# Side-chain edits in a nanobody directed at a bacterial DUF4174 protein

Target, a bacterial DUF4174 domain-containing protein (possibly a single domain of it): MLFKTILVLMVNLISMENINHINDLKWNYRVLVVKNNEEIDLSNKINLFKKEFDERDFIIIYTDGQSSFLNNRTMSNYFTKSVLKKIKNFESSNYLFLIGKDGDLKNSYSSEIQIERIFSDVDKMPMRKFEVLKRIKKKS

Starting nanobody (VHH): QVQLVESGGALVQPGGSLRLSCAASGFTGTPSSVRWYRQAPGKEREWVAGMNVLFDLTSYEDSVKGRFTISRDDARNTVYLQMNSLKPEDTAVYYCNVKGGRDYWGQGTQVTVSS

Structure prediction before any mutation:
Amino acid sequence: MLFKTILVLMVNLISMENINHINDLKWNYRVLVVKNNEEIDLSNKINLFKKEFDERDFIIIYTDGQSSFLNNRTMSNYFTKSVLKKIKNFESSNYLFLIGKDGDLKNSYSSEIQIERIFSDVDKMPMRKFEVLKRIKKKS
Amino acid sequence: QVQLVESGGALVQPGGSLRLSCAASGFTGTPSSVRWYRQAPGKEREWVAGMNVLFDLTSYEDSVKGRFTISRDDARNTVYLQMNSLKPEDTAVYYCNVKGGRDYWGQGTQVTVSS
Repeated sequence: MLFKTILVLMVNLISMENINHINDLKWNYRVLVVKNNEEIDLSNKINLFKKEFDERDFIIIYTDGQSSFLNNRTMSNYFTKSVLKKIKNFESSNYLFLIGKDGDLKNSYSSEIQIERIFSDVDKMPMRKFEVLKRIKKKS
Repeated sequence: QVQLVESGGALVQPGGSLRLSCAASGFTGTPSSVRWYRQAPGKEREWVAGMNVLFDLTSYEDSVKGRFTISRDDARNTVYLQMNSLKPEDTAVYYCNVKGGRDYWGQGTQVTVSS
């Protein structure tokens, strides 16, 4: 029983030790990449929306351009390079980068954005509308 | 095929503790997120707590933070909600929600906090 349960989870579960590329999060999570530096720290602004991010399956990744962080844990150099590559095509004054469950960059935003706009953008997606309807209408 | 069964709901006095369980079976894949919701009579269902399974990243509604703890036991395919310092306003039916490609819901377990 215990061994079979662990084996099934290990086959299908991506552990932190096995995450070396941002694409390892595809199909399970939406990703918000957040540029933070000494002058701009968006973490408090984002932390006001724990429910909204959780309900939309978000992972929040912070980067200062040298390292990347998830839940205050430093991610590998290879993971960081994959994050920076994903957002480099949109390098500018933007500080937040929305990556869909398909691993594609969907939008980017300035540091002064109202975080609710990110949720509005996600909620317009057909997949998200379907997820919400199923949750509300299909009670156990 | 997939089943979620909540248990552990009871009548308790204010200040008491309960642990809710959500036993999962029939999954063909690994869940990505687990959540607890609650619904009081005449109210909308509300989010209480969530956990990202891959990173054990937990989040809580402000009114329960510090009192409630979401956790899981992978060996038993079970998700828990430990509820301490219970208040009358915590009275509700509590629902487990598990996401693993689709959203799955349990049938709910009643928690009543009354003197």

The site included a target loop carrying W27, N28 and Y29, the acidic D54 and D57, a hydrophobic patch around I59, and the basic residues near R135. Numbering runs sequentially along each chain and follows no antibody scheme. All structures and binding outcomes were computed, and none was measured. Each variant was made from, and compared with, the best design so far, called the parent sequence.

## T30S/F55L/G101R

Judged against the parent sequence, T30S/F55L/G101R conferred improved predicted binding. In CDR2, F55 had packed on target M16, I19, L25, I59 and L70, whereas the smaller leucine met I59, L70 and N71 in a shifted pose. CDR3 position 101, previously without steady contact, now packed on target W27, and CDR1 S30 grazed target V11, N12 and I14. Credit could not be apportioned, and all three edits were carried forward.

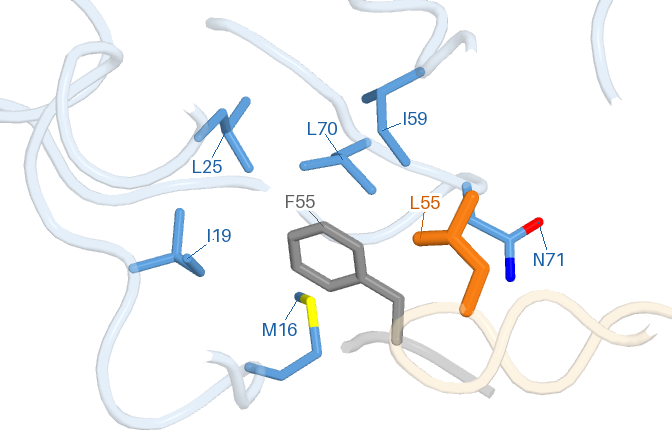
F55L beside target M16, I59, L70 and N71, with the old side chain gray, the new one orange and target residues blue. Here and below, any dashes link polar atoms that lie close in one sampled model; the text follows the consensus of the predictions, so the two can differ.

## K99F

Once K99F was made, the binder was predicted to grip far more loosely than the parent sequence, and no reliable pose emerged. CDR3 K99 had donated a hydrogen bond to the backbone of target N28 and packed on target D57. Phenylalanine has neither a donor nor a positive charge, which probably suited this polar spot poorly.

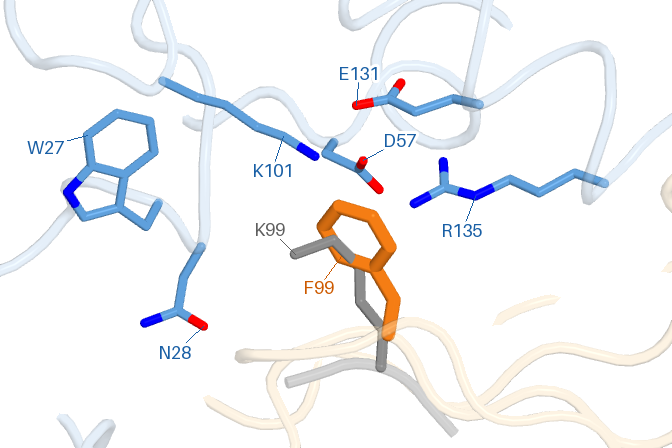
K99F laid onto the parent's pose, near target N28, D57 and K101.

## G26P/N52G/L57I

Against the parent sequence, G26P/N52G/L57I likely lost by a wide margin on predicted binding, leaving the pose unresolved. CDR1 G26 had made no steady contact. In CDR2, N52 had brushed target Y29, D54, F58 and I59, and L57 had packed on target N71. Exchanging glycines and introducing proline could have reshaped either loop, but no edit was isolated.

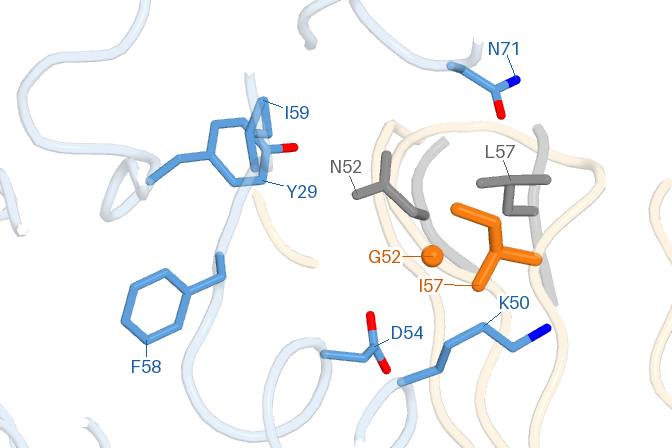
L57I and N52G near target Y29, D54, I59 and N71.

## L57P/K99F/G100R

L57P/K99F/G100R rendered the modelled binder much less sticky, with no dependable placement. Binder L57 had lain against target N71, and CDR3 G100 had lightly touched target W27 and N28. Since K99F alone had been similarly damaging, little could be inferred about the proline or arginine.

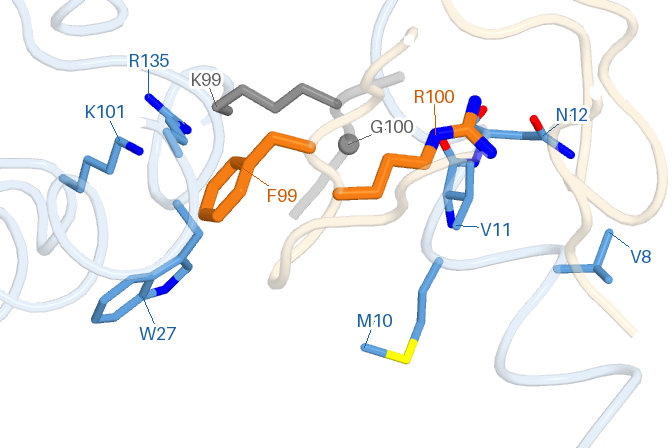
K99F and G100R laid onto the parent's pose, near target W27, K101 and R135.

## N52Q

Predicted affinity following N52Q decreased relative to the parent sequence. The longer amide exchanged asparagine's light contacts for a hydrogen bond to the backbone of target F58. However, the pose shifted, and framework Y37 and R45 lost their respective contacts with target R135 and I136. The new bond apparently did not repay the displacement.

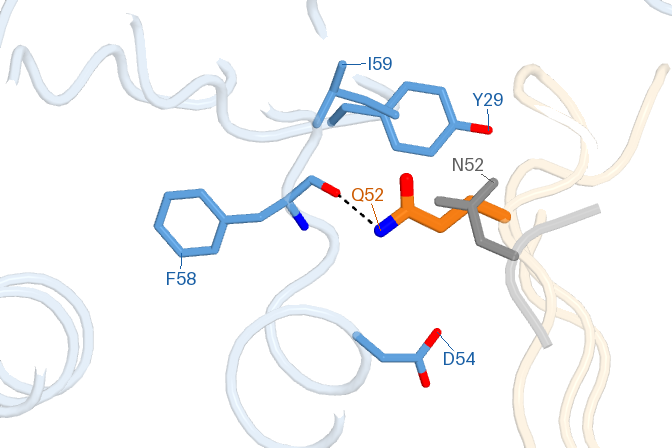
N52Q among target Y29, D54, F58 and I59.

## G29I/S59G/Y104R

When modelled, G29I/S59G/Y104R appeared to impair binding severely, and no credible complex formed. Glycine at CDR2 position 59 removed the hydroxyl that had hydrogen-bonded to target D54. Neither CDR1 G29 nor CDR3 Y104 had steadily touched the target, so any effect of theirs may have come through loop shape.

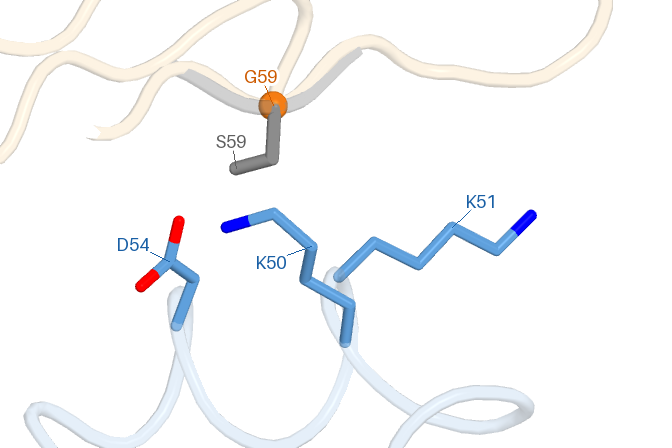
S59G laid onto the parent's pose, near target K50, K51 and D54.

## D103E

D103E conferred better predicted binding than the parent sequence showed. This CDR3 residue kept its salt bridge with target R135 and now also packed against it. The extra methylene plausibly let the acid lie along the arginine while preserving the charge pair. The edit was carried forward.

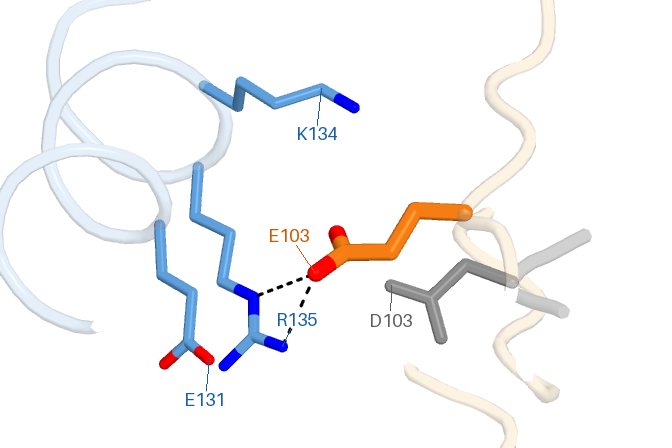
D103E beside target E131, K134 and R135.

## R35D/L57Y/E103D

With R35D/L57Y/E103D in place, the binder was expected to hold far more loosely, and its position became uncertain. CDR1 R35 had formed a salt bridge with target D57 and a hydrogen bond to the backbone of target D54, so aspartate probably introduced repulsion. The variant also enlarged the residue facing target N71 and undid D103E, leaving the cause unresolved.

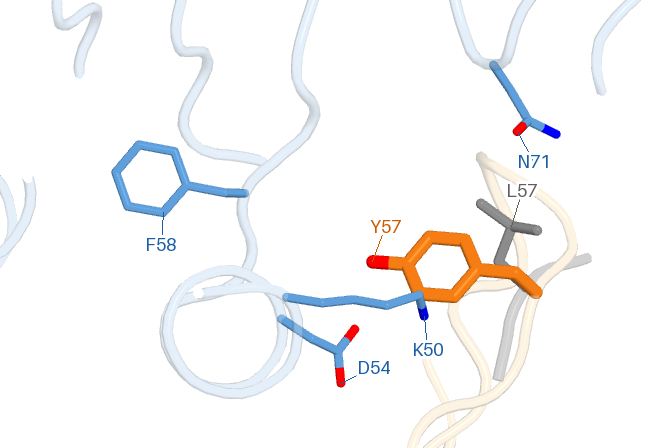
L57Y laid onto the parent's pose, near target K50, D54, F58 and N71.

## K99F with E103 present

Against the updated parent sequence, K99F likely lost heavily on computed binding. The lysine's contacts with target N28 and D57 disappeared, and the binder adopted a different pose, with F99 on target K35, D64, F90 and Y95. This relocation again suggested that the original site accommodated the ring poorly.

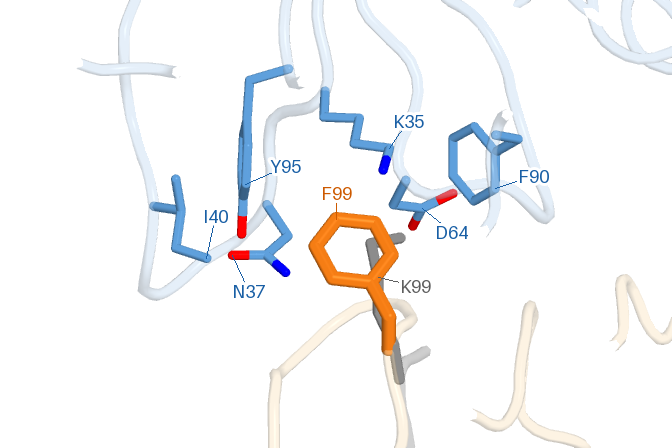
K99F with the old binder laid onto the new pose, near target K35, D64, F90 and Y95.

## N52Q with E103 present

N52Q made the binder less sticky in the prediction. Glutamine retained asparagine's packing on target Y29 and added I59, but binder R45 lost its backbone hydrogen bond with target I136 and its packing on K138. In both backgrounds, therefore, a local gain accompanied a distant framework loss.

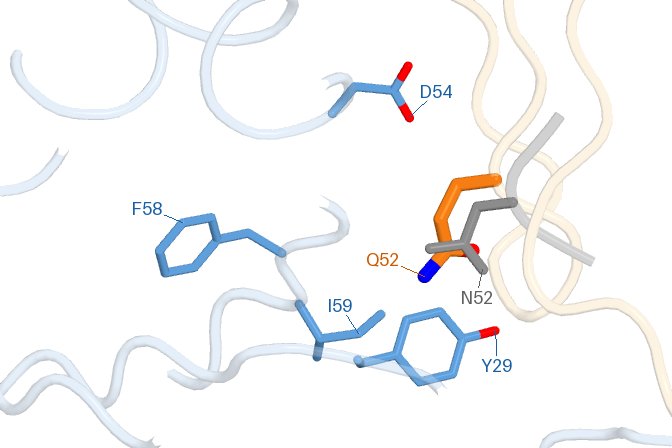
N52Q beside target Y29, D54, F58 and I59.

## L54G

Expected affinity following L54G fell sharply below that of the parent sequence, and no trustworthy pose remained. This CDR2 leucine had packed on target S15, M16, I19, Y29 and I59. Removing its side chain presumably left that largely hydrophobic patch unfilled and loosened the loop.

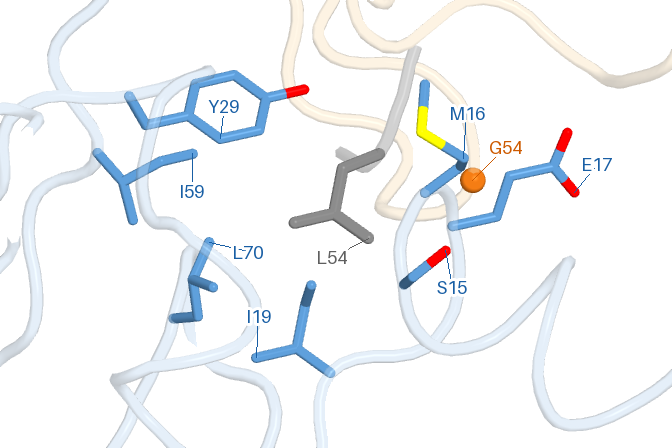
L54G amid target S15, M16, I19, Y29 and I59.

## L55F/K99N/E103D

In the model, L55F/K99N/E103D appeared to weaken binding greatly, giving no settled arrangement. Two edits were reversions, affecting the residues facing target I59 and R135. Asparagine at binder position 99, shorter and neutral, may have been unable to replace lysine at target N28 and D57, although it was not tested alone.

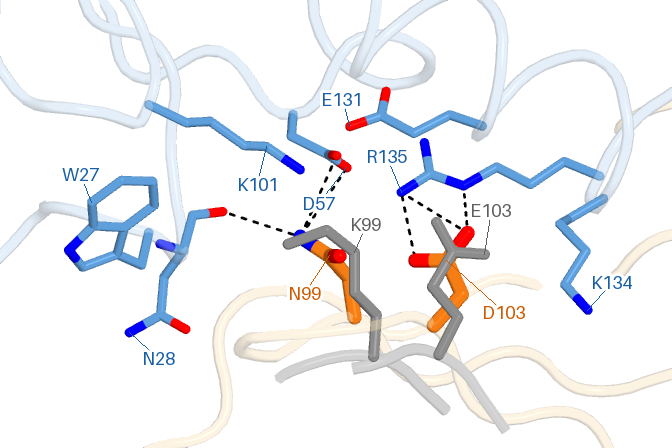
K99N and E103D near target N28, D57 and R135.

## S33N

Judged against the parent sequence, S33N conferred greatly improved predicted binding. The CDR1 serine had only skimmed target D57, whereas asparagine hydrogen-bonded to target Y29. The pose shifted: binder S32 left target N28 and Y29, while binder V2 and F27 packed on target V11 and binder G26 paired with its backbone. The gain probably reflected this wider rearrangement as well as the new bond. The edit was carried forward.

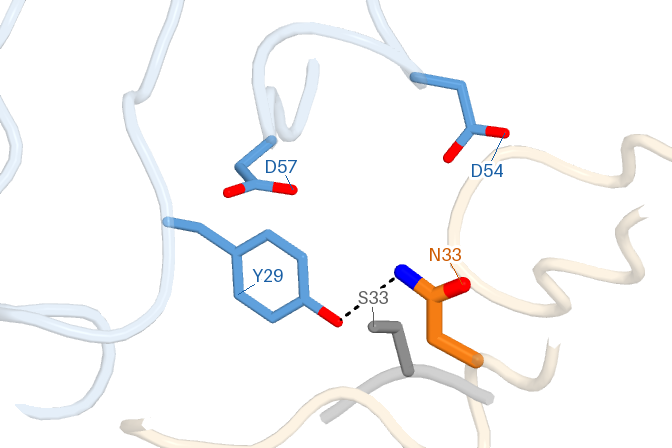
S33N near target Y29, D54 and D57.

## N33H

After N33H, the predicted grip was far looser than that of the parent sequence. Histidine packed on target Y29 and D57 but lacked asparagine's hydrogen bond. Binder S32 returned to its earlier partners, and binder V2, G26 and F27 released target V11. The ring, like serine, seemed unable to support the arrangement seen with asparagine.

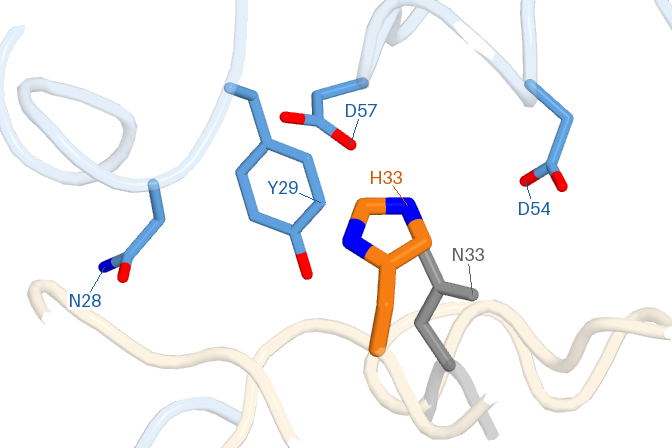
N33H near target N28, Y29, D54 and D57.

## F27Y/S59Y/R101I

F27Y/S59Y/R101I likely lost to the parent sequence by a large margin in modelled binding. CDR1 F27 had packed on target V11 and L13, but tyrosine made no steady contact, perhaps because its hydroxyl suited these apolar partners poorly. Binder I101 only grazed target W27 and N28, where arginine had packed and made a backbone hydrogen bond. Binder Y59 extended serine's contact with target K51 to K50 and D54, yet the pose shifted and binder V2 and G26 left target V11. Individual contributions remained unknown.

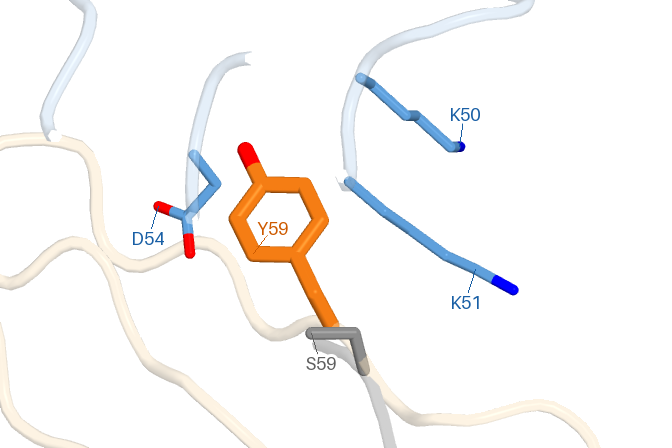
S59Y beside target K50, K51 and D54.

## R35H/N52F/Y104Q

R35H/N52F/Y104Q left the binder much less sticky by prediction, without a well-defined pose. Binder R35 had formed a salt bridge with target D57, N52 had hydrogen-bonded to target D54, and Y104 had packed on target V11. A mostly neutral histidine, an apolar ring and a polar amide seemed poor respective substitutes, but their effects were not separated.

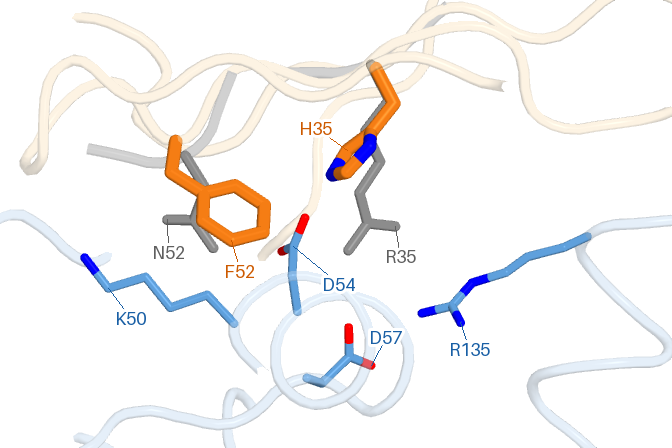
N52F and R35H laid onto the parent's pose, near target D54, D57 and R135.

## Best design and target preferences

The best design carried T30S/S33N/F55L/G101R/D103E and was predicted to bind far better than the starting nanobody, with a confidently modelled interface.

Final sequence: QVQLVESGGALVQPGGSLRLSCAASGFTGSPSNVRWYRQAPGKEREWVAGMNVLLDLTSYEDSVKGRFTISRDDARNTVYLQMNSLKPEDTAVYYCNVKGRREYWGQGTQVTVSS

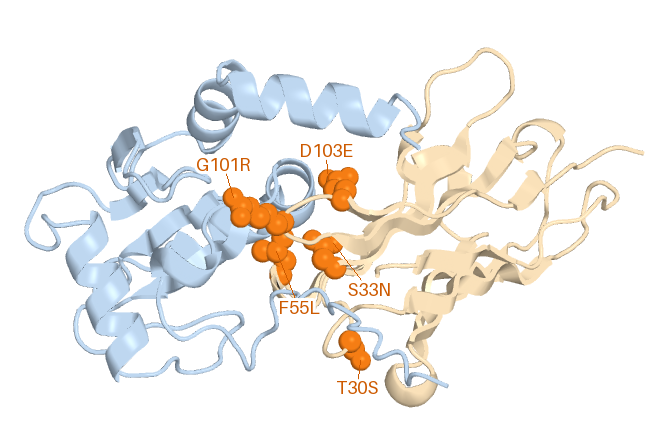
The whole final complex, with the target pale blue, the binder pale orange and side chains that differ from the start as orange spheres.

Single edits gave the clearest guidance. The predictions favored asparagine at binder position 33 to hydrogen-bond with target Y29, leucine at 54 to cover target M16, Y29 and I59, lysine at 99 beside target N28 and D57, and glutamate at 103 against target R135. At binder position 52, asparagine, which ultimately bonded to target D54, was preferred to the longer glutamine.

Less directly, the models supported a positive charge at binder position 35 for target D57, arginine at 101 against target W27, and aromatic residues at 27 and 104 on target V11. Framework Y37, R45 and W105 engaged the target around R135 and I136.

The predictions disfavored phenylalanine at binder position 99, histidine at 33 and removal of the side chain at 54. They also argued against gaining a local contact at the cost of those with target V11 or I136, at opposite ends of the site's sequence.